# Mutating a minibinder against a Dietzia VapC toxin

The target is a VapC family toxin from a type II toxin-antitoxin system of Dietzia.

Target sequence: MTVLLDTHLILWWMSGSPGVGPRSRALLSSSPSRYCSAVSIWEIALKKSRGKLDVVDGFEDQIPSMGMTHLPIDATHAAAVSAVSLPHRDPFDQLLVAQAQVDGLRLLTADAAILSAGLEFVLDARE

The site combines hydrophobic helix residues (target Leu11, Trp13, Met14, Phe59 and Met66) with polar ones (target Ser15, Arg25, Gln62 and Ser65) and loops carrying target Pro18, Asp54 and Arg126. The 93-residue binder meets it mainly through four strands.

Starting binder: GKPKYLLALAVVDDKDDPAENEIKGVFMARLDDDTDEDKLDKKVEKFLDKYKGLKFYASIMNVKNLDQTPKSAKSKEEILEYIKKEVKKVLKQ

Predicted structure:
């Protein structure tokens, strides 16, 4: 099973947050592929530049140390955002969902808005 | 080269639902045989000094098998002592 992690989950997993459920921890440890979207790197960089998140320069260089692979975003992903319907209009969430759908990935998230959409390919990180 | 371990320390707000906690900051350090423990401890302390009245998560992850040693704390002193102890333990191996 290949999984795409949302931005919040990447930070929770690396730091050992109890918000990540035991099934999700087992999945993250055992999956053949774990992906970090360029969207998540963009979100972190933007929050850093706005003073909303205090994180070291070069955070993206640590992603391979967590056994994750960087996943690029292209025009196909961007175009697919128009078909995404979520209760909230967070553009990062919309693009992550679009990418998971286009690339045939499972999206692992604890975000209530994403989970409430009932999408087949979304997994609940709290479990 | 590749580190043997990754230290990650997150500062979060302390809401009733952990799934709603917002991460305010993340400190990370690669740990290997050349790691200067005293220099690392000072960097961690400097990072923690920026924050008051928040919650802390810390983990040391083994880069090869992704095993973690997680810890949650509500005090800067508690999480710092945990980090010092665990870093010393993994660097002795």
């Amino acid at each position: 099973m290949t999984v795409l992690l949302d931005t919040h989950l990447i930070l929770w997993w690396m730091s050992g947050s109890p918000g990540v459920g035991p099934r999700s921890r087992a999945l993250l440890s055992s999956s053949p592929s774990r992906y970090c979207s360029a969207v998540s790197i963009w979100e972190i960089a933007l929050k850093k530049s706005r003073g909303k998140l205090d994180v070291v320069d070069g955070f993206e260089d640590q992603i391979p140390s967590m056994g994750m692979t960087h996943l690029p975003i292209d025009a196909t992903h961007a175009a697919a955002v128009s078909a995404v319907s979520l209760p909230h209009r967070d553009p990062f969430d919309q693009l992550l969902v679009a990418q998971a759908q286009v690339d045939g990935l499972r999206l692992l998230t604890a975000d209530a808005a994403i989970l409430s959409a009932g999408l087949e390919f979304v997994l609940d990180a709290r479990e | 080269g590749k580190p043997k371990y990754l230290l990650a320390l997150a500062v979060v707000d302390d809401k009733d639902d952990p799934a709603e906690n917002e991460i305010k900051g993340v400190f990370m350090a690669r740990l290997d045989d050349d790691t200067d423990e005293d220099k690392l401890d000072k960097k961690v302390e400097k990072f923690l000094d920026k924050y008051k009245g928040l919650k802390f998560y810390a983990s040391i992850m083994n880069v090869k098998n992704l095993d973690q040693t997680p810890k949650s704390a509500k005090s800067k002193e508690e999480i710092l002592e945990y980090i010092k102890k665990e870093v010393k333990k993994v660097l002795k191996q």

Every structure and binding effect described here is predicted by computation, not measured. Residues belong to the binder unless labelled as the target's.

## 1. Ala8Gly and Ala10Ile

Predicted affinity is higher with Ala8Gly and Ala10Ile, and this becomes the working design. In the first strand, Gly8 gives up most of alanine's contact with target Met14, while Ile10 rests against target Ser15, which Ala10 only grazes. The added bulk may fill spare room, though the two mutations' effects cannot be separated.

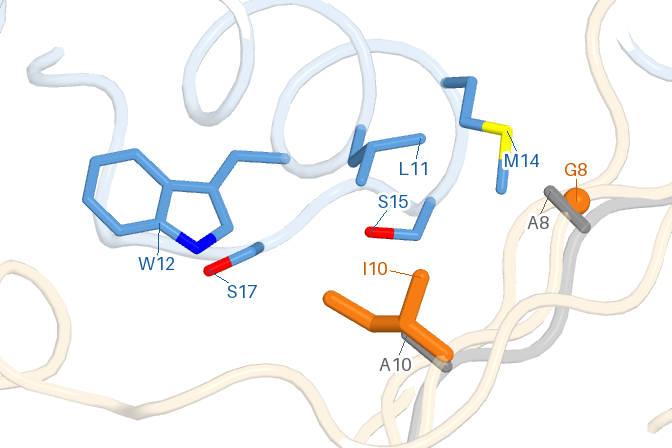
Ala8Gly and Ala10Ile near target Met14 and Ser15, with old side chains gray, new ones orange and target residues blue. In every panel, a dashed line is a polar contact in that particular model; the description keeps to bonds found in a majority of the models.

## 2. Pro18Leu and Leu66Ala

Pro18Leu with Leu66Ala is predicted to diminish binding sharply, so neither is kept. Loop residue Leu18 only skims target Pro18, against which the proline sits. In the fourth strand, Ala66 loses leucine's packing with target Trp13 and Met66. Both changes plausibly uncover nonpolar surface.

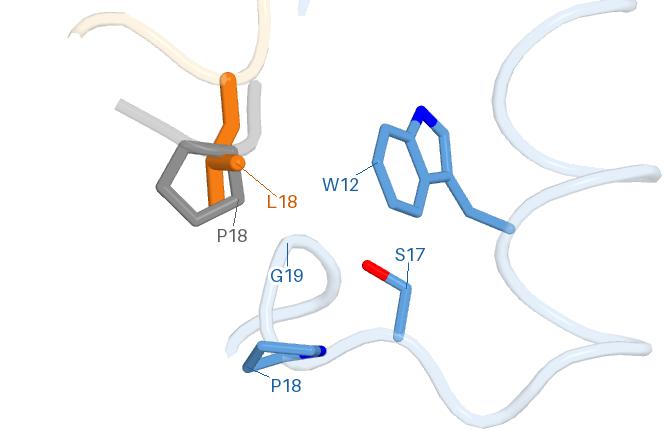
Pro18Leu beside target Trp12, Pro18 and Gly19.

## 3. Gly8Ile and Ala19Asp

The Gly8Ile and Ala19Asp variant badly underperforms the working design in silico and is dropped. Ile8 reaches target Met14, but loop residue Asp19 loses alanine's contact with target Arg126 and forms no salt bridge despite its opposite charge. Crowding at position 8 may also contribute.

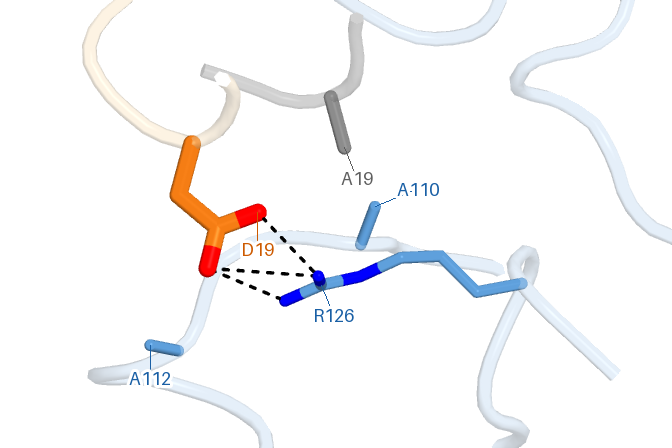
Ala19Asp near target Ala110 and Arg126, with the old binder laid onto the new pose.

## 4. Asn21Gln and Met61Lys

With Asn21Gln and Met61Lys, predicted affinity is much lower, and the working design stands. Loop position 21 stays peripheral. In the third strand, Lys61 trades methionine's packing against target Trp13 and Met66 for a hydrogen bond to that tryptophan's backbone. A charge in this hydrophobic patch probably costs more than the bond returns.

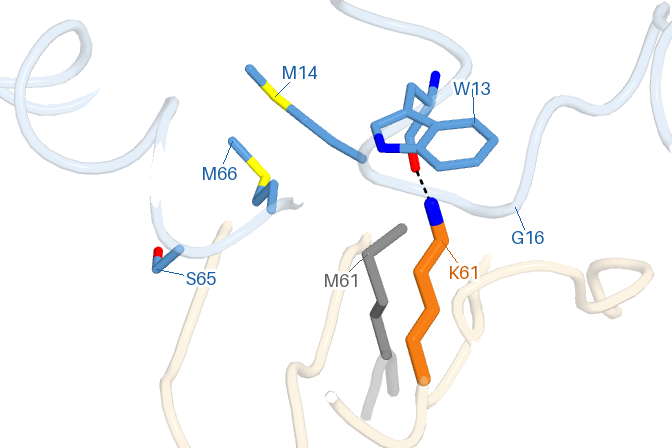
Met61Lys beside target Trp13, Met14 and Met66.

## 5. Leu9Met and Ser59Leu

Leu9Met and Ser59Leu are predicted to diminish binding greatly and are discarded. Met9 loses the leucine's faint contacts, and third-strand Leu59 merely brushes target Ser15, against which serine fits closely. That spot may suit a small polar side chain better than a branched hydrocarbon.

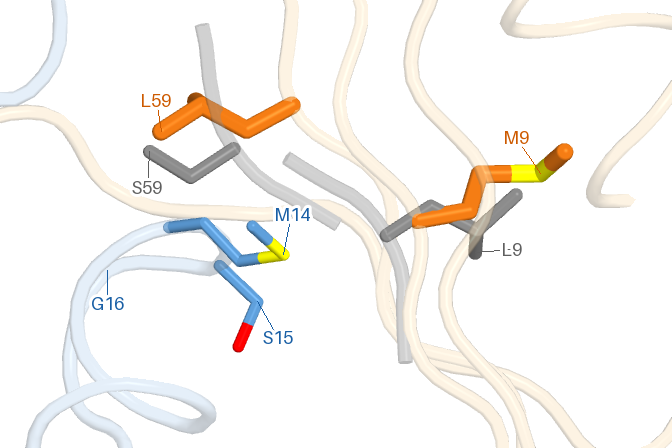
Leu9Met and Ser59Leu near target Met14, Ser15 and Gly16.

## 6. Ile10Ala and Ala19Ile

Combining Ile10Ala with Ala19Ile lowers predicted affinity, so the pair is set aside. Ile19 gains packing and a backbone hydrogen bond to target His8, while Asp17 and Glu20 form salt bridges with target Arg126. However, Ala10 barely reaches target Ser15, suggesting that strand packing matters more than these loop gains.

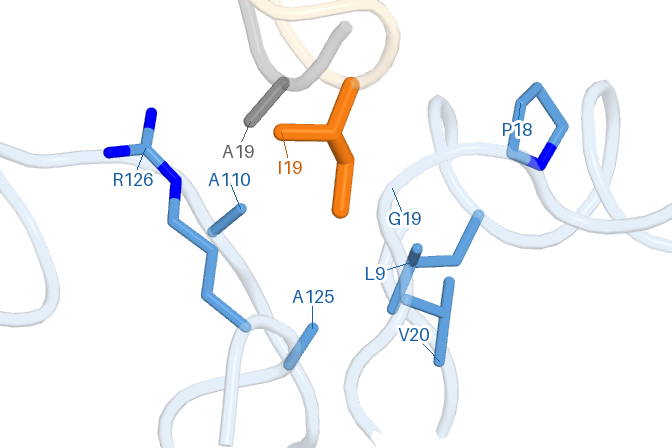
Ala19Ile among target Gly19, Val20, Ala110 and Arg126.

## 7. Leu6His and Glu81Asn

Leu6His with Glu81Asn is predicted to boost binding, and both join the working design. First-strand His6 keeps leucine's contact with target Met66, adds target Met14 and Ser65, and hydrogen-bonds to target Gln62, as does the Ala29 backbone. A polar ring seems well matched to this mixed surface. Helix position 81 makes no lasting target contact either way, so His6 is the likelier contributor, though untested alone.

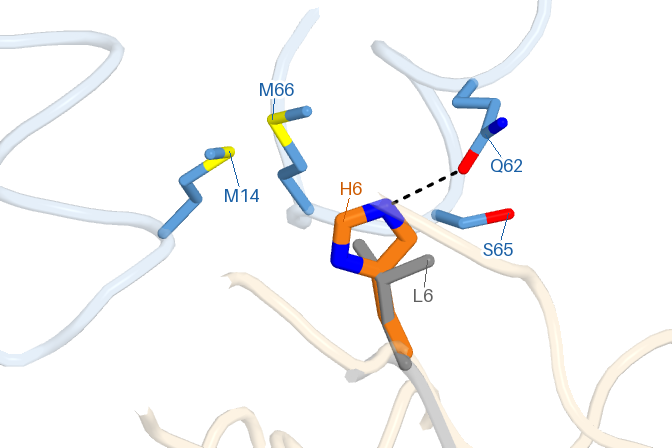
Leu6His among target Met14, Gln62, Ser65 and Met66.

## 8. Gly8His and Ala29Ser

Predicted affinity is far lower with Gly8His and Ala29Ser, and neither carries forward. His8 gains packing and a hydrogen bond to the target Met14 backbone, but second-strand Ser29 loses the backbone bond to target Gln62. The ring may wedge the sheet away, as Val26 also loses target Met14.

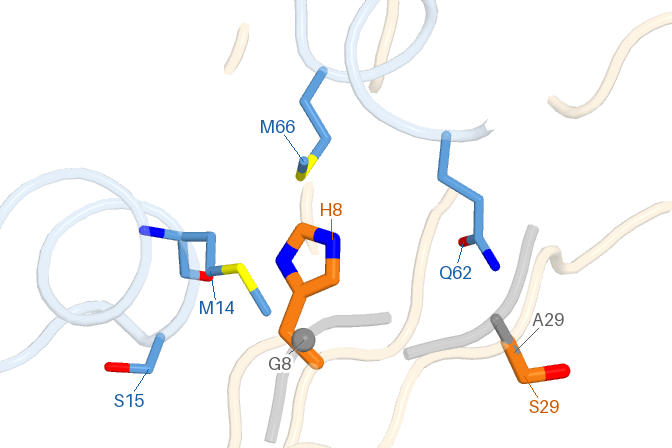
Gly8His and Ala29Ser near target Met14, Gln62 and Met66.

## 9. Met28Pro and Lys92Ser

Met28Pro plus Lys92Ser underperforms heavily in silico and is dropped. In the second strand, Pro28 loses methionine's contacts with target Met14 and Phe59 and its backbone hydrogen bond to target Gln62. Proline is short, lacks an amide hydrogen and may distort the strand. Helix position 92 stays outside the interface.

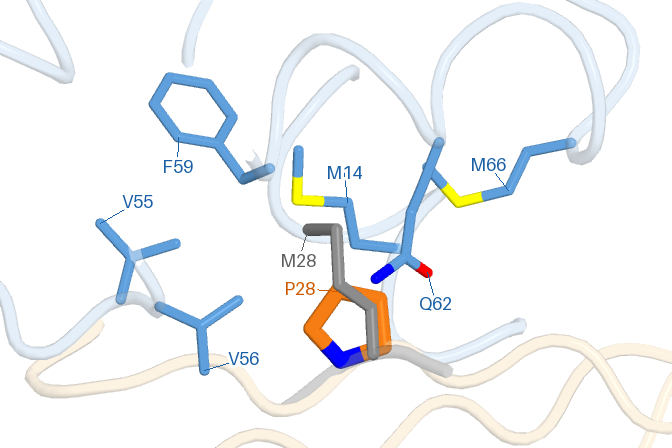
Met28Pro near target Met14, Phe59, Gln62 and Met66.

## 10. His6Tyr and Ile23Lys

His6Tyr and Ile23Lys give much lower predicted affinity, leaving the working design unchanged. Tyr6 lacks histidine's hydrogen bond to target Gln62 and its contact with target Met14. Loop residue Lys23 gains a hydrogen bond to target His8 but brings a possibly costly charge beside target Leu11, where isoleucine offers a nonpolar match.

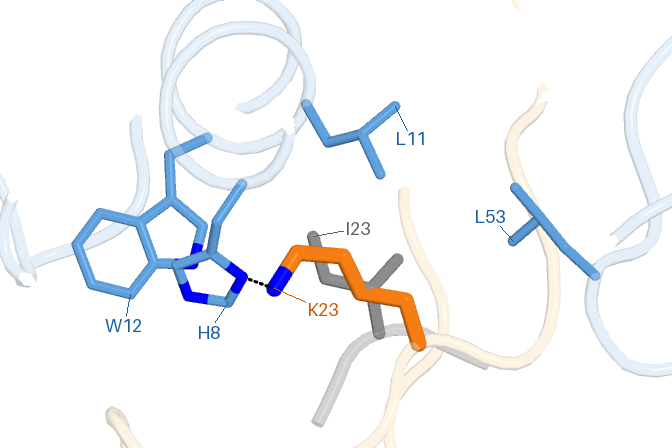
Ile23Lys near target His8, Leu11 and Trp12.

## 11. His6Asn and Tyr57Gln

Together, His6Asn and Tyr57Gln are predicted to diminish binding steeply and are not retained. Asn6 hydrogen-bonds to target Ser65 instead of target Gln62 and loses target Met14. Third-strand Gln57 keeps target Pro18 but loses target Ser17. Replacing both rings with amides probably sacrifices useful packing surface.

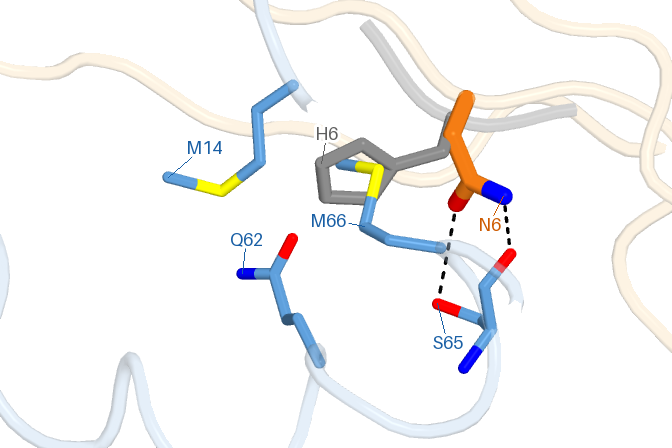
His6Asn beside target Gln62, Ser65 and Met66.

## 12. Met28Trp and Tyr57Leu

In silico, Met28Trp with Tyr57Leu underperforms by a wide margin and is discarded. Trp28 leans toward target Val56 and Gly58, leaving target Met14 and Met66. Positions 28 and 29 both lose backbone bonds to target Gln62, perhaps because the indole is too bulky. Leu57 loses tyrosine's contact with target Ser17.

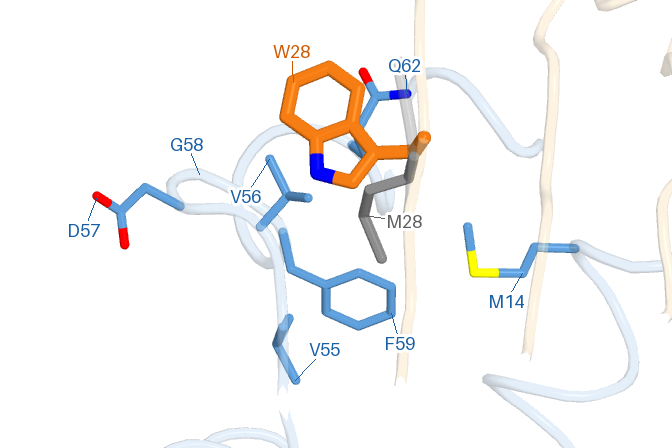
Met28Trp near target Val56, Gly58, Phe59 and Gln62.

## 13. Pro18Phe and Gln68Ala

Predicted affinity is lower with Pro18Phe and Gln68Ala, so the working design stays. Phe18 leaves target Pro18 for a broader patch including target His8, Trp12 and Ala110. Fourth-strand Ala68 cannot make glutamine's hydrogen bonds to target Arg25 and the target Trp13 backbone, a loss that may outweigh the added packing.

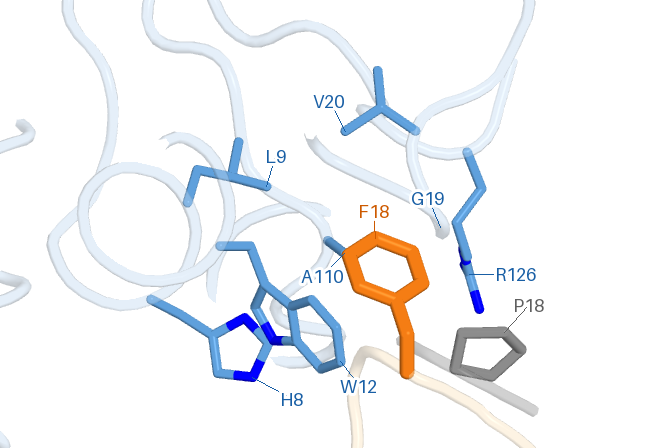
Pro18Phe among target His8, Trp12, Ala110 and Arg126.

## 14. Pro18Phe and Phe47Leu

Pairing Pro18Phe with Phe47Leu is predicted to diminish binding severely, and both are dropped. Phe18 again spreads over target His8 and Trp12, while first-helix Leu47 scarcely reaches target Asp54, which phenylalanine covers. That cover may matter, or Phe18 may itself be costly by removing proline's rigidity.

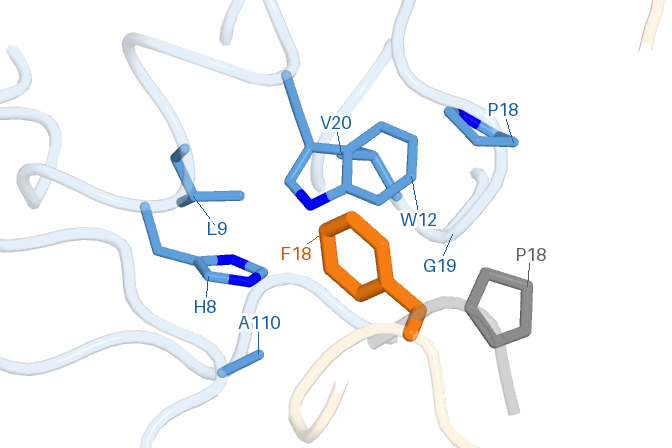
Pro18Phe near target His8, Leu9, Trp12 and Gly19.

## 15. Met28Trp and Ala58Lys

Met28Trp and Ala58Lys leave predicted affinity far lower and are not adopted. Trp28 retains target Met14 this time, but again loses target Met66 and the backbone bond to target Gln62, reinforcing the suspicion of a poor fit. Third-strand Lys58 loses alanine's light touch on target Ser15.

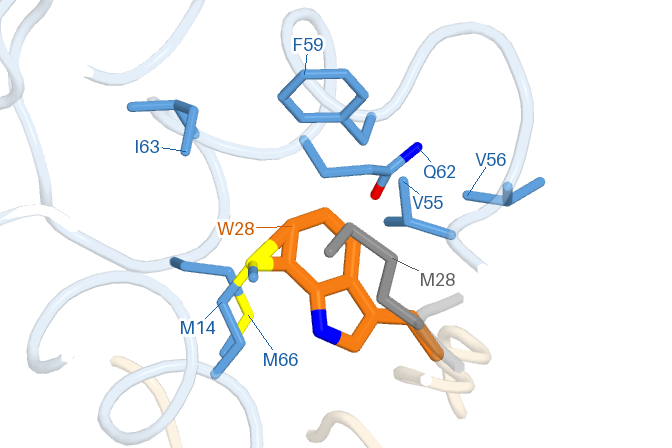
Met28Trp beside target Met14, Phe59, Gln62 and Met66.

## 16. Met28Glu and Gln68Leu

The Met28Glu and Gln68Leu variant greatly underperforms in silico and is set aside. Glu28 puts a charge against target Phe59 and Met66, losing target Met14 and the backbone bond to target Gln62. Leu68 touches target Met14 but forfeits glutamine's hydrogen bonds. Each side chain's polarity appears mismatched to its surroundings.

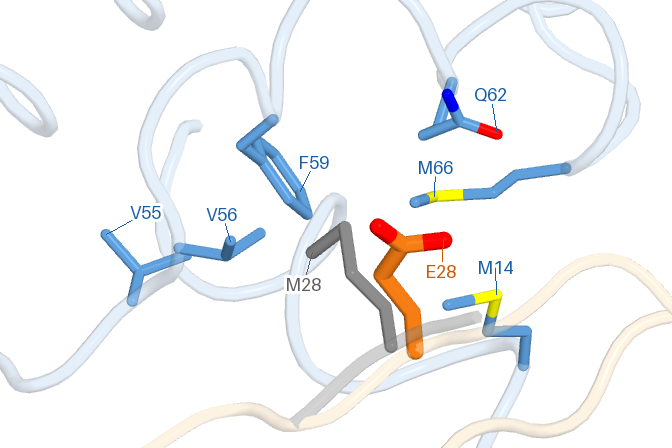
Met28Glu near target Met14, Phe59 and Met66.

## 17. His6Leu and Tyr51Ser

With His6Leu and Tyr51Ser, predicted affinity is lower, and neither is kept. The hydrogen bonds from position 6 and the Ala29 backbone to target Gln62 disappear. Loop residue Ser51 seems too short to replace tyrosine's packing and hydrogen bond with target Asp54. Either loss could account for the decline.

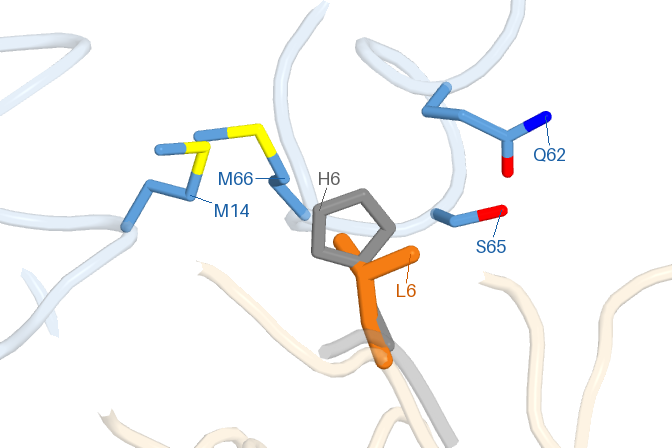
His6Leu beside target Met14, Gln62 and Met66.

## 18. Met61Leu and Gln68Phe

Met61Leu with Gln68Phe is predicted to diminish binding sharply and is discarded. Leu61 keeps target Met66 but loses target Trp13. Phe68 lies against that tryptophan, yet cannot hydrogen-bond to its backbone or to target Arg25. Aromatic packing apparently does not compensate for these losses.

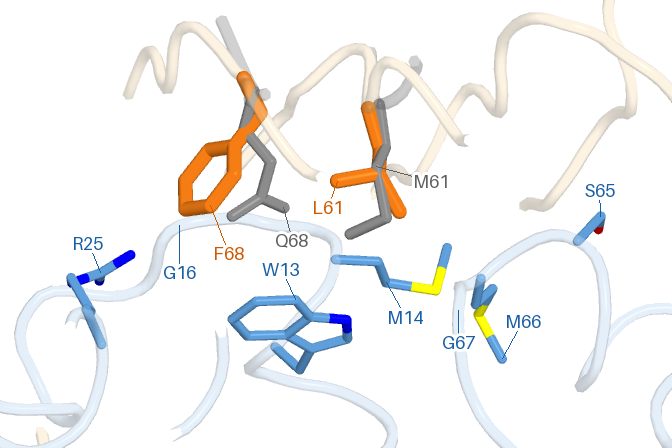
Met61Leu and Gln68Phe near target Trp13, Arg25 and Met66.

## The resulting design

The best design overall comes from trial 7. It carries Leu6His, Ala8Gly, Ala10Ile and Glu81Asn, outperforms the starting binder in silico and has a confidently modelled interface.

Final binder: GKPKYHLGLIVVDDKDDPAENEIKGVFMARLDDDTDEDKLDKKVEKFLDKYKGLKFYASIMNVKNLDQTPKSAKSKEEILNYIKKEVKKVLKQ

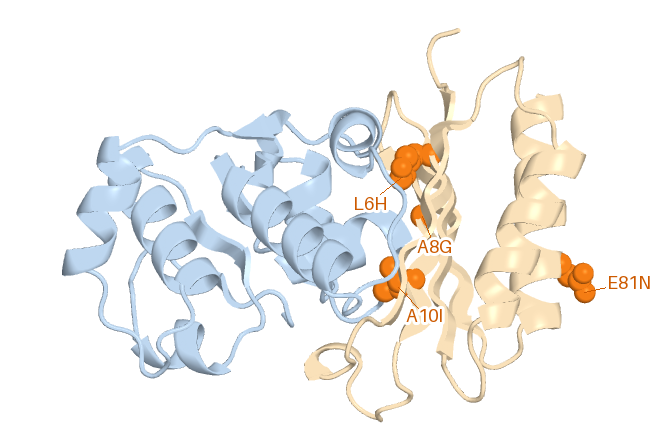
The final complex, with the target pale blue, the binder pale orange and side chains that differ from the start as orange spheres.

## What this target wants from a binder

Because the mutations come in pairs, single-position preferences are inferences. In the first strand, the predictions favor histidine at 6 to bond with target Gln62, minimal bulk at 8, and isoleucine at 10 against target Ser15. They favor flexible, nonpolar methionines at 28 and 61 over the patch formed by target Trp13, Met14, Phe59 and Met66.

Around this core, they favor hydrogen-bonding Gln68, nonpolar Ile23, aromatic Tyr57 and small Ser59. Phe47 and Tyr51 flank target Asp54, which also pairs with the Lys24 and Val26 backbones and forms a salt bridge with Lys50.

The predictions disfavor charges on hydrophobic patches, proline or tryptophan at 28, and larger residues at loop positions 18 and 19, even when these add contacts.